# Designing a minibinder for a sigma factor domain protein

The target is a bacterial RNA polymerase sigma factor 70 region 4 type 2 domain-containing protein.

Target sequence: MHSNNRDRFLLEAVLAGDEEAFGRLYDKYVVKIYRFVSFRVGSKESAEDLTAEIFLKTWQYVKQGSRQIENVKALIYRIAANAIIDHYRQSGNEYLALSEDCWNQIVDQTSLSDEAQKKDDLRQVYQAIKFLSPADRELVLMRYSNDLSVKEIAEILGKNPGAIRTALHRALKTLKAIIKNQVKT

Starting binder: MEKIKKLVEKAIKEPDPETFEEVNDALDDYVEENGIDEDDEEGKKEIQKVAGEKFGESRSLRLAKVLLSNN

Computed backbone of the complex, before any changes:
Amino acid sequence: MHSNNRDRFLLEAVLAGDEEAFGRLYDKYVVKIYRFVSFRVGSKESAEDLTAEIFLKTWQYVKQGSRQIENVKALIYRIAANAIIDHYRQSGNEYLALSEDCWNQIVDQTSLSDEAQKKDDLRQVYQAIKFLSPADRELVLMRYSNDLSVKEIAEILGKNPGAIRTALHRALKTLKAIIKNQVKT
Amino acid sequence: MEKIKKLVEKAIKEPDPETFEEVNDALDDYVEENGIDEDDEEGKKEIQKVAGEKFGESRSLRLAKVLLSNN
């Protein structure tokens, strides 16, 4: 998330002891975080449990009050990414598992006009995304499905923005090539 | 602002995912510098004013249009 005045105001209110302000941050982000988690874990139940854990951890982090928080959105997503990694580390599975239900949710949860063509276009792109390397797929999803900025992605992944820009351009070129080959066939 | 308008013109002339990404990157900087809330209706209108109506759609839908336009 880009830094914005409204999120900063709500964060400052939480730090001043206004628990209802945290409720407003929760309301703003809970659907977005659930979507992020549900794309990356294997069951609806796990996605719901992790989403709750993420907001509890966010609350705890904010209440400590000892850190500079320049971007609330990036903080929440970083906590979410770490929670997903921990989820798979405990199970021994790879972070790469996307369930069939997650892919169906991508199509169903998109904000669509009434046109069936736009829904079909999105499905084609998401099917092509499956063929990217795991790293490229994550970048494209973060950027275009989760609407994260290059700076936010860099913060979440612990990399510099220049590295993210370079990797994203490469991932998009690869995605374009995949789609071109699929349409020709 | 003028940088964004030039990038938008380029993106319209030559639909390409990398050029589209350059527009999005410049919009991100504009949003951050001005404290815009992209989830707010007033924030959405401000972005549309700067980048035009075509860039008011979701990024995933816009990316799909760009990626499929060369077929």

Every structure and binding outcome here is a computer prediction, not a measurement.

## Helix 2 and its preceding loop

Q: Are D to T at position 16 and D to L at position 28 together beneficial, detrimental or neutral?

A: Strongly detrimental, by prediction. The original aspartates form salt bridges with target K176 and R143, respectively. Neutral replacements cannot, which may explain why no reliable complex emerges.

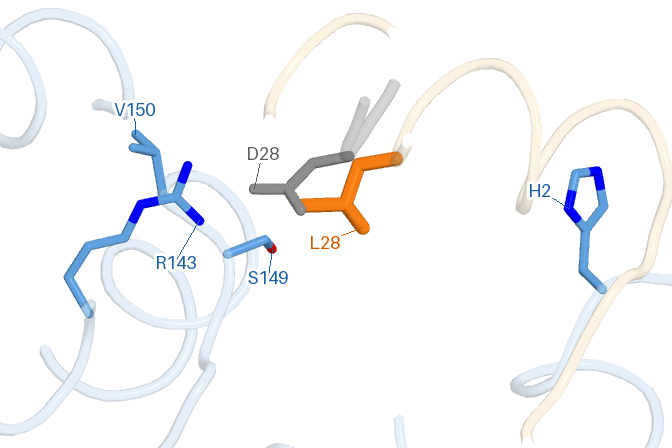
D to L at position 28 near target R143 and S149, with the old side chain gray, the new orange and target residues blue. The close-ups each come from a single predicted structure, whose polar contacts are dashed; some don't hold up in repeat predictions, and the text doesn't count them.

Q: Is the binder improved by E to D at position 21, R to D at 59 and L to K at 61?

A: It appears not; predicted binding worsens greatly. Originally, binder E21 bonds with target R143 and Y144, while binder R59 meets target Y144 and binder L61 meets target K118 and L122. The new placement is too uncertain to show which change matters.

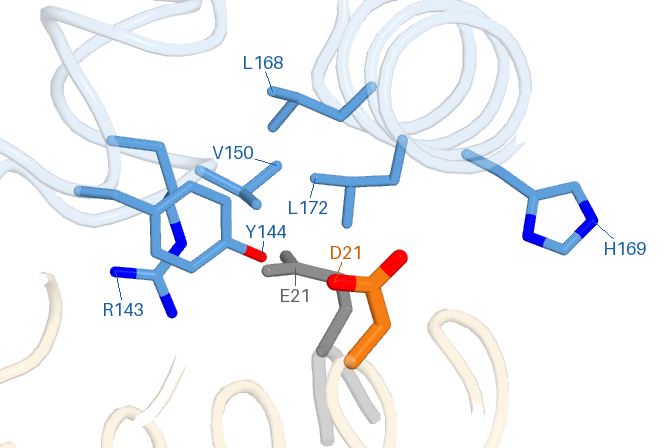
E to D at position 21 near target R143, Y144 and L172.

## Helix 4 and the central loop

Q: Could I to L at position 36 and S to I at 60 tighten the binder's hold?

A: Yes, the predicted hold is tighter. Either residue at loop position 36 only grazes target N4. On helix 4, isoleucine nestles against target L122, Y126 and Y144, which serine hardly reaches, and gains a backbone hydrogen bond to that last tyrosine. Filling this hydrophobic patch plausibly helps, though neither substitution is tested alone. Both are carried forward.

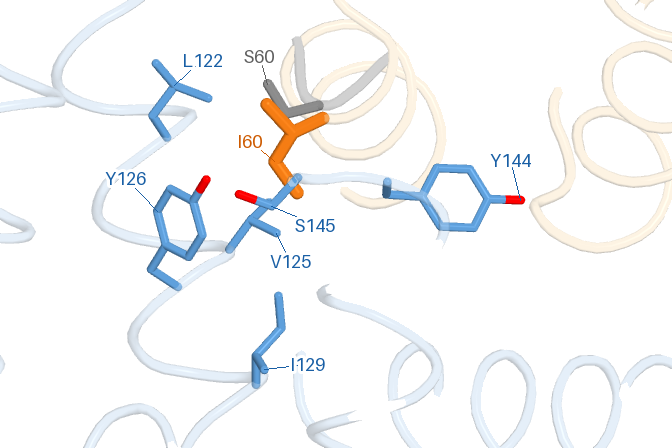
S to I at position 60 near target L122, Y126 and Y144.

Q: True or false: against the best design so far, I to S at position 60 with L to Y at 61 changes binding very little.

A: False; modelled binding deteriorates. Serine keeps the backbone bond but surrenders the hydrophobic contacts, while tyrosine meets target K118 and L122 as leucine did. Either the lost packing or the bulkier ring could be responsible.

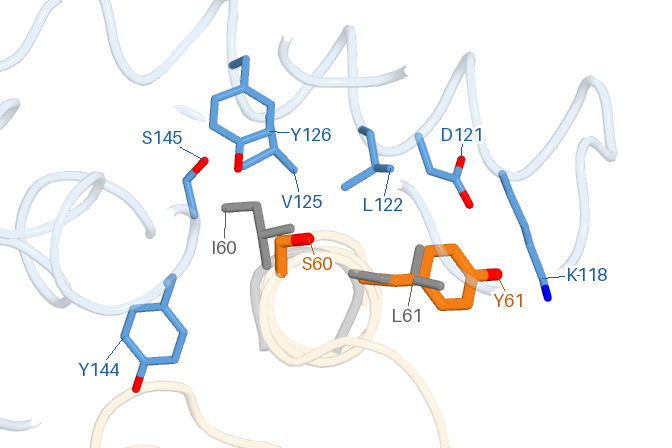
I to S at position 60 and L to Y at 61 near target K118, L122 and Y126.

Q: Which label fits D to Y at position 37, L to Q at 61 and L to W at 63: beneficial, detrimental or neutral?

A: Detrimental, with a large predicted loss. Tyrosine forfeits a salt bridge to target K28, and glutamine leaves target K118 and L122. Tryptophan extends beyond target Y144 and L172 to V125, I129, V140 and L175, yet this broader contact does not rescue the design.

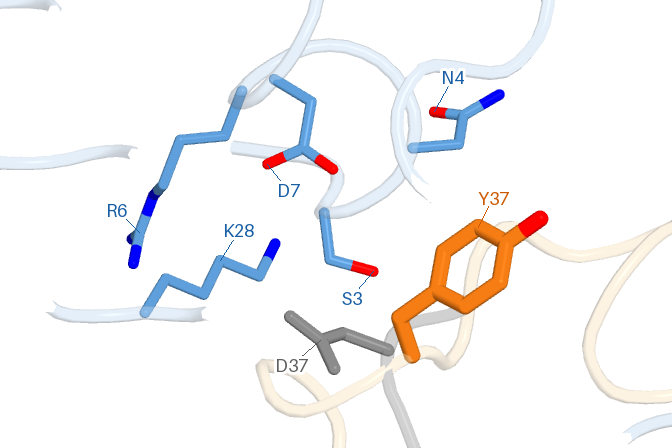
D to Y at position 37 near target N4, D7 and K28.

## Around target Y144

Q: Do F to L at position 20 and I to S at 60 improve the binder?

A: It appears not; predicted binding scarcely moves. Leucine preserves contact with target Y144, and binder E21 and N24 gain contacts there. Serine retains target Y126 and the backbone bond but loses L122. Perhaps the changes offset each other, or isoleucine matters less than it seemed.

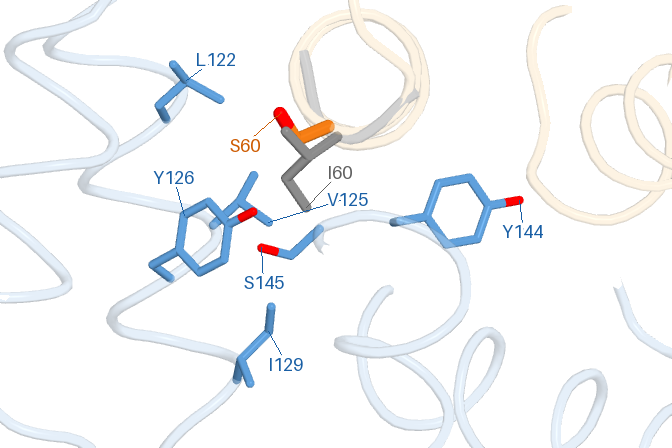
I to S at position 60 near target L122, Y126 and Y144.

Q: Could E to A at position 21 and E to F at 32 give a tighter hold?

A: No, a looser hold is predicted. Alanine cannot make glutamate's salt bridge to target R143 or hydrogen bond to target Y144. Phenylalanine gives up a bridge to target K151 and hydrogen bonds to the target's N-terminal backbone. These polar losses probably explain the decline.

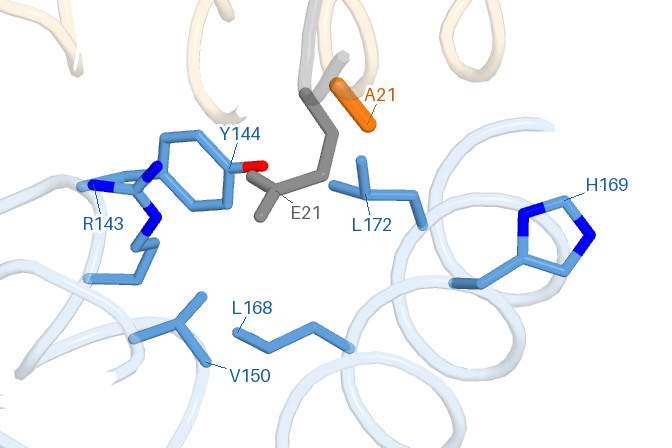
E to A at position 21 near target R143, Y144 and L172.

Q: True or false: E to P at position 18 with L to M at 61 leaves binding much as it is.

A: False; computed binding deteriorates sharply. Position 18 shifts from target H169 to K173, while methionine keeps leucine's partners. Proline might disturb the start of helix 2, but the contacts do not explain so large a drop.

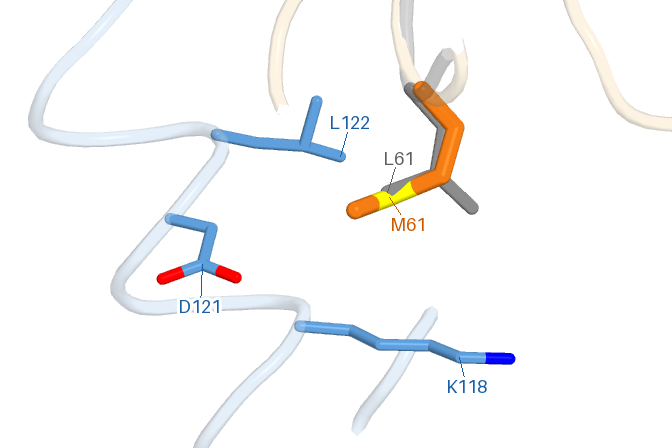
L to M at position 61 near target K118 and L122.

## The charged contacts

Q: Choose a label for E to D at position 21, D to I at 28 and E to Q at 32: beneficial, detrimental or neutral.

A: Heavily detrimental in the prediction. The shorter acid at 21 still bonds with target R143 and Y144 but no longer reaches L168 or L172. Isoleucine loses its position's bridge to target R143, and glutamine the one to target K151. Reduced reach and charge may both count.

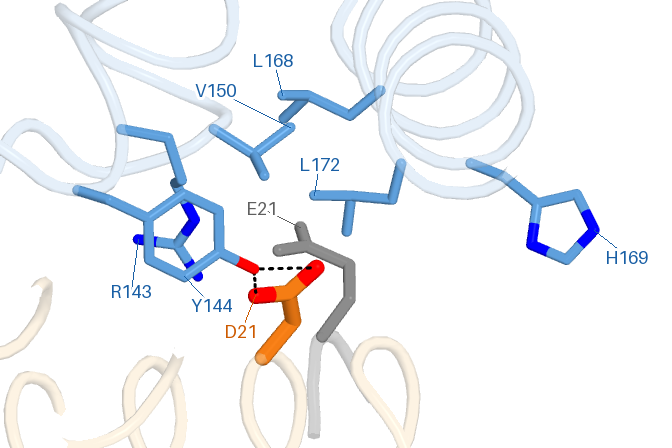
E to D at position 21 near target R143, Y144 and L168.

Q: Is the binder improved by L to K at position 61?

A: It appears not; modelled binding is about the same. Lysine trades contact with target K118 and L122 for a salt bridge to target D114, apparently an even exchange. This suggests that the earlier failure involving this lysine owed more to positions 21 or 59.

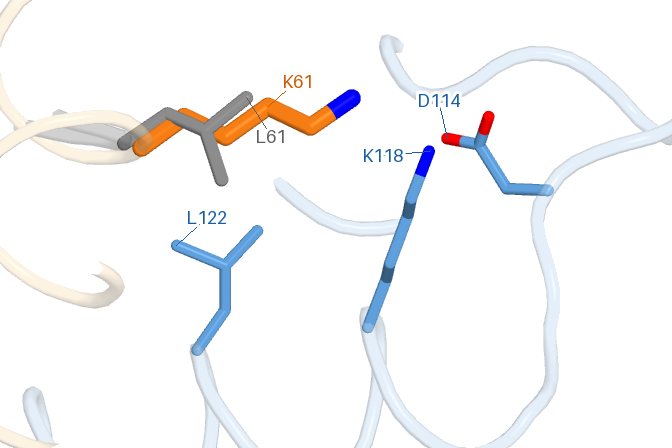
L to K at position 61 near target D114, K118 and L122.

Q: Could F to I at position 20 strengthen the binder's grip?

A: Yes, a tighter grip is predicted. Both side chains touch target Y144, but now binder E21 also rests against it and binder D25 bridges to target R143. The smaller, branched residue may let helix 2 settle better, although similar contacts accompanied leucine here without a net gain. Isoleucine joins the best design so far.

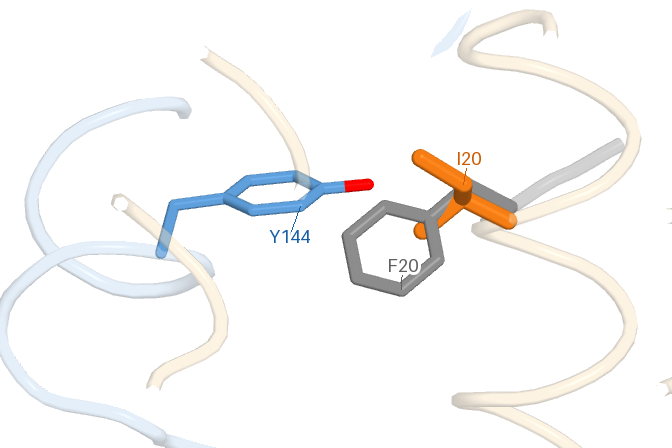
F to I at position 20 beside target Y144.

Q: True or false: E to Y at position 32 changes binding very little.

A: True, as modelled. The bridge to target K151 disappears, while the ring lies against target M1 and H2. That bridge therefore seems replaceable, pointing toward position 21 in the earlier alanine and phenylalanine design.

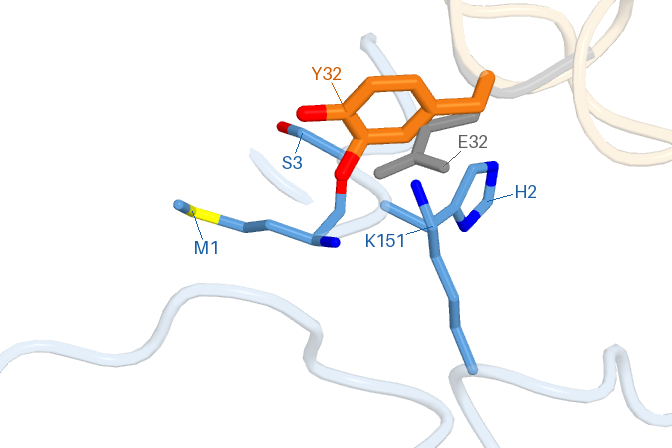
E to Y at position 32 near target M1, H2 and K151.

Q: Are E to R at position 21, N to S at 24 and L to K at 68 beneficial, detrimental or neutral?

A: Detrimental, by a wide predicted margin. Arginine loses glutamate's bonds to target R143 and Y144, plausibly through charge repulsion. Position 24 gains hydrogen bonds to both, and lysine swaps packing against target D121 and Q124 for a bridge to D121, but these do not compensate.

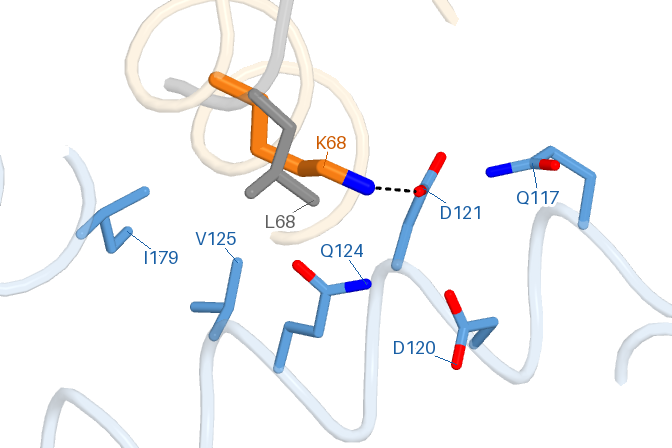
L to K at position 68 near target D121 and Q124.

## Target R143 and its neighbours

Q: Do D to E at position 28 and R to L at 59 make a better binder?

A: It appears not; predicted binding is much worse. Glutamate keeps the contacts with target R143 and S149. Leucine removes a positive charge near target R143 and still touches Y144 and D147, but loses arginine's hydrogen bond to the target L148 backbone. That bond may matter, though the longer acid could also shift the fit.

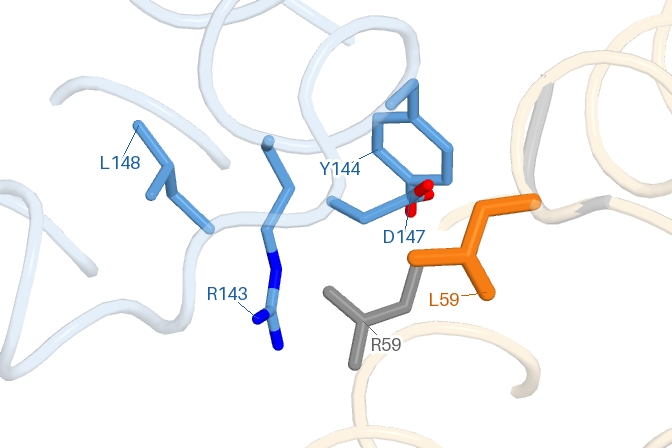
R to L at position 59 near target Y144, D147 and L148.

Q: Could D to P at position 16, E to K at 21 and L to Y at 63 tighten the hold?

A: No, the predicted hold is far looser, with no trustworthy binding arrangement. The substitutions remove the acids paired with target K176 and R143 and enlarge the residue facing target Y144 and L172. Charge reversal at 21 is a plausible contributor.

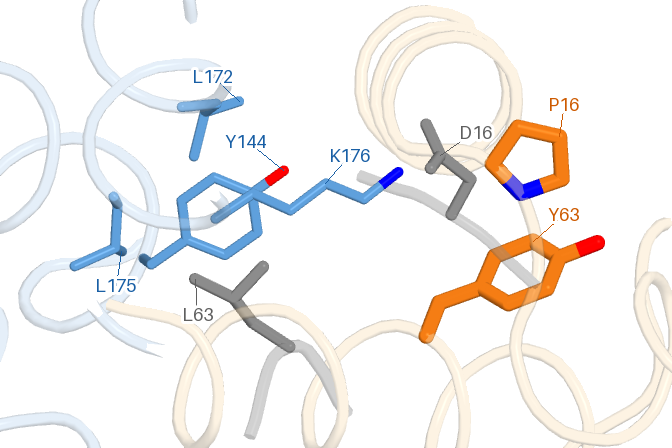
L to Y at position 63 and D to P at 16, overlaid on the earlier design's pose near target Y144, L172 and K176.

Q: True or false: D to H at position 37 with R to N at 59 makes little difference.

A: False; computed binding weakens. Histidine replaces the salt bridge to target K28 with a hydrogen bond. Asparagine bonds to target D147 instead of the L148 backbone. Either exchange could be costly.

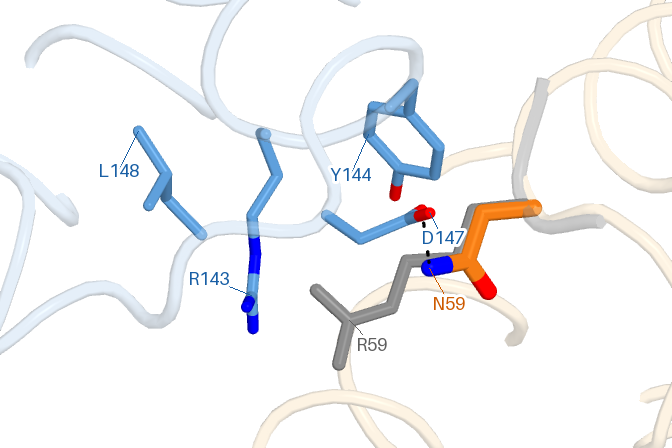
R to N at position 59 near target Y144, D147 and L148.

Q: Would you label E to V at position 18 with E to D at 32 beneficial, detrimental or neutral?

A: Neutral, by prediction. Valine leans on target H169 and K173, where glutamate only brushed H169. Aspartate keeps the bridge to target K151 and trades contact with target M1 for a bond to the H2 backbone. Both positions seem accommodating.

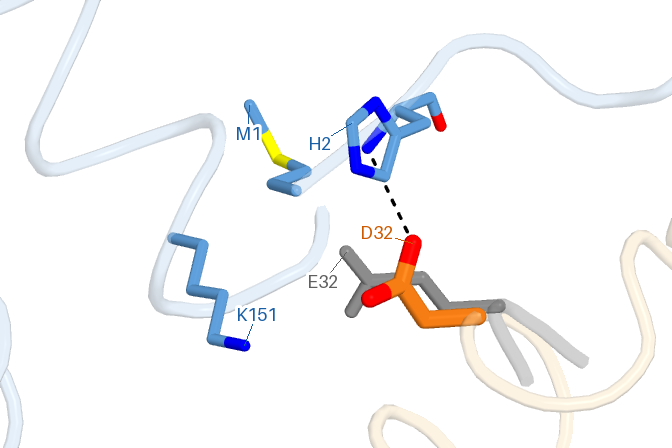
E to D at position 32 near target M1, H2 and K151.

Q: Is the binder improved by V to I at position 8, N to F at 24 and E to Q at 53?

A: It appears so; predicted binding strengthens. Positions 8 and 53 make no lasting target contact before or after. Phenylalanine rests against target Y144, which asparagine only skimmed, while binder E21 loses some packing. Aromatic contact is a likely explanation, though indirect effects of the other substitutions remain possible. All three are kept.

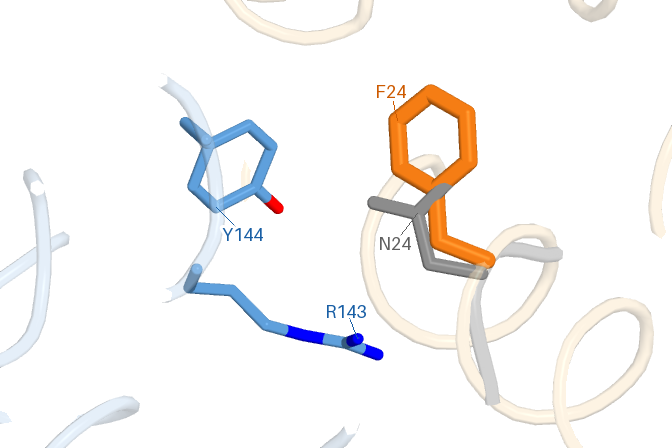
N to F at position 24 near target R143 and Y144.

## What this target wants

The best design overall carries I8, I20, F24, L36, Q53 and I60. It has a confidently modelled interface and is predicted to bind far better than the starting binder.

Final binder: MEKIKKLIEKAIKEPDPETIEEVFDALDDYVEENGLDEDDEEGKKEIQKVAGQKFGESRILRLAKVLLSNN

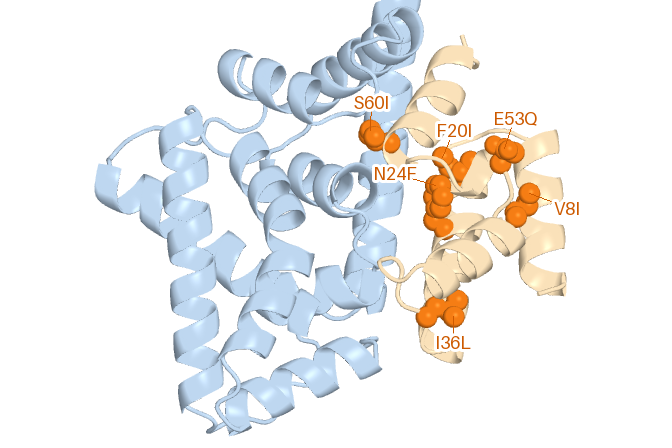
The final complex, with the target pale blue, the binder pale orange and side chains that differ from the start as orange spheres.

The predictions favor hydrophobic side chains around target Y144: isoleucine at binder position 20, the only improvement isolated, and probably F24 and I60. Binder L63, A64, L67 and L68 extend the packing toward target L172, V125, I179 and Q124.

They also favor acids facing the target's basic residues, pairing binder E21 and D28 with R143, D16 with K176, D25 with R165 and D37 with K28. Binder R59 seems worth keeping despite the nearby target R143. Position 32 tolerates tyrosine or aspartate, and 61 tolerates lysine.

Avoid shortening or reversing the charge of binder E21, replacing D16, D28, D37 or R59, putting proline at 18, or enlarging L63. Each such design fares worse in prediction, although all carry other substitutions, so these cautions remain inferences.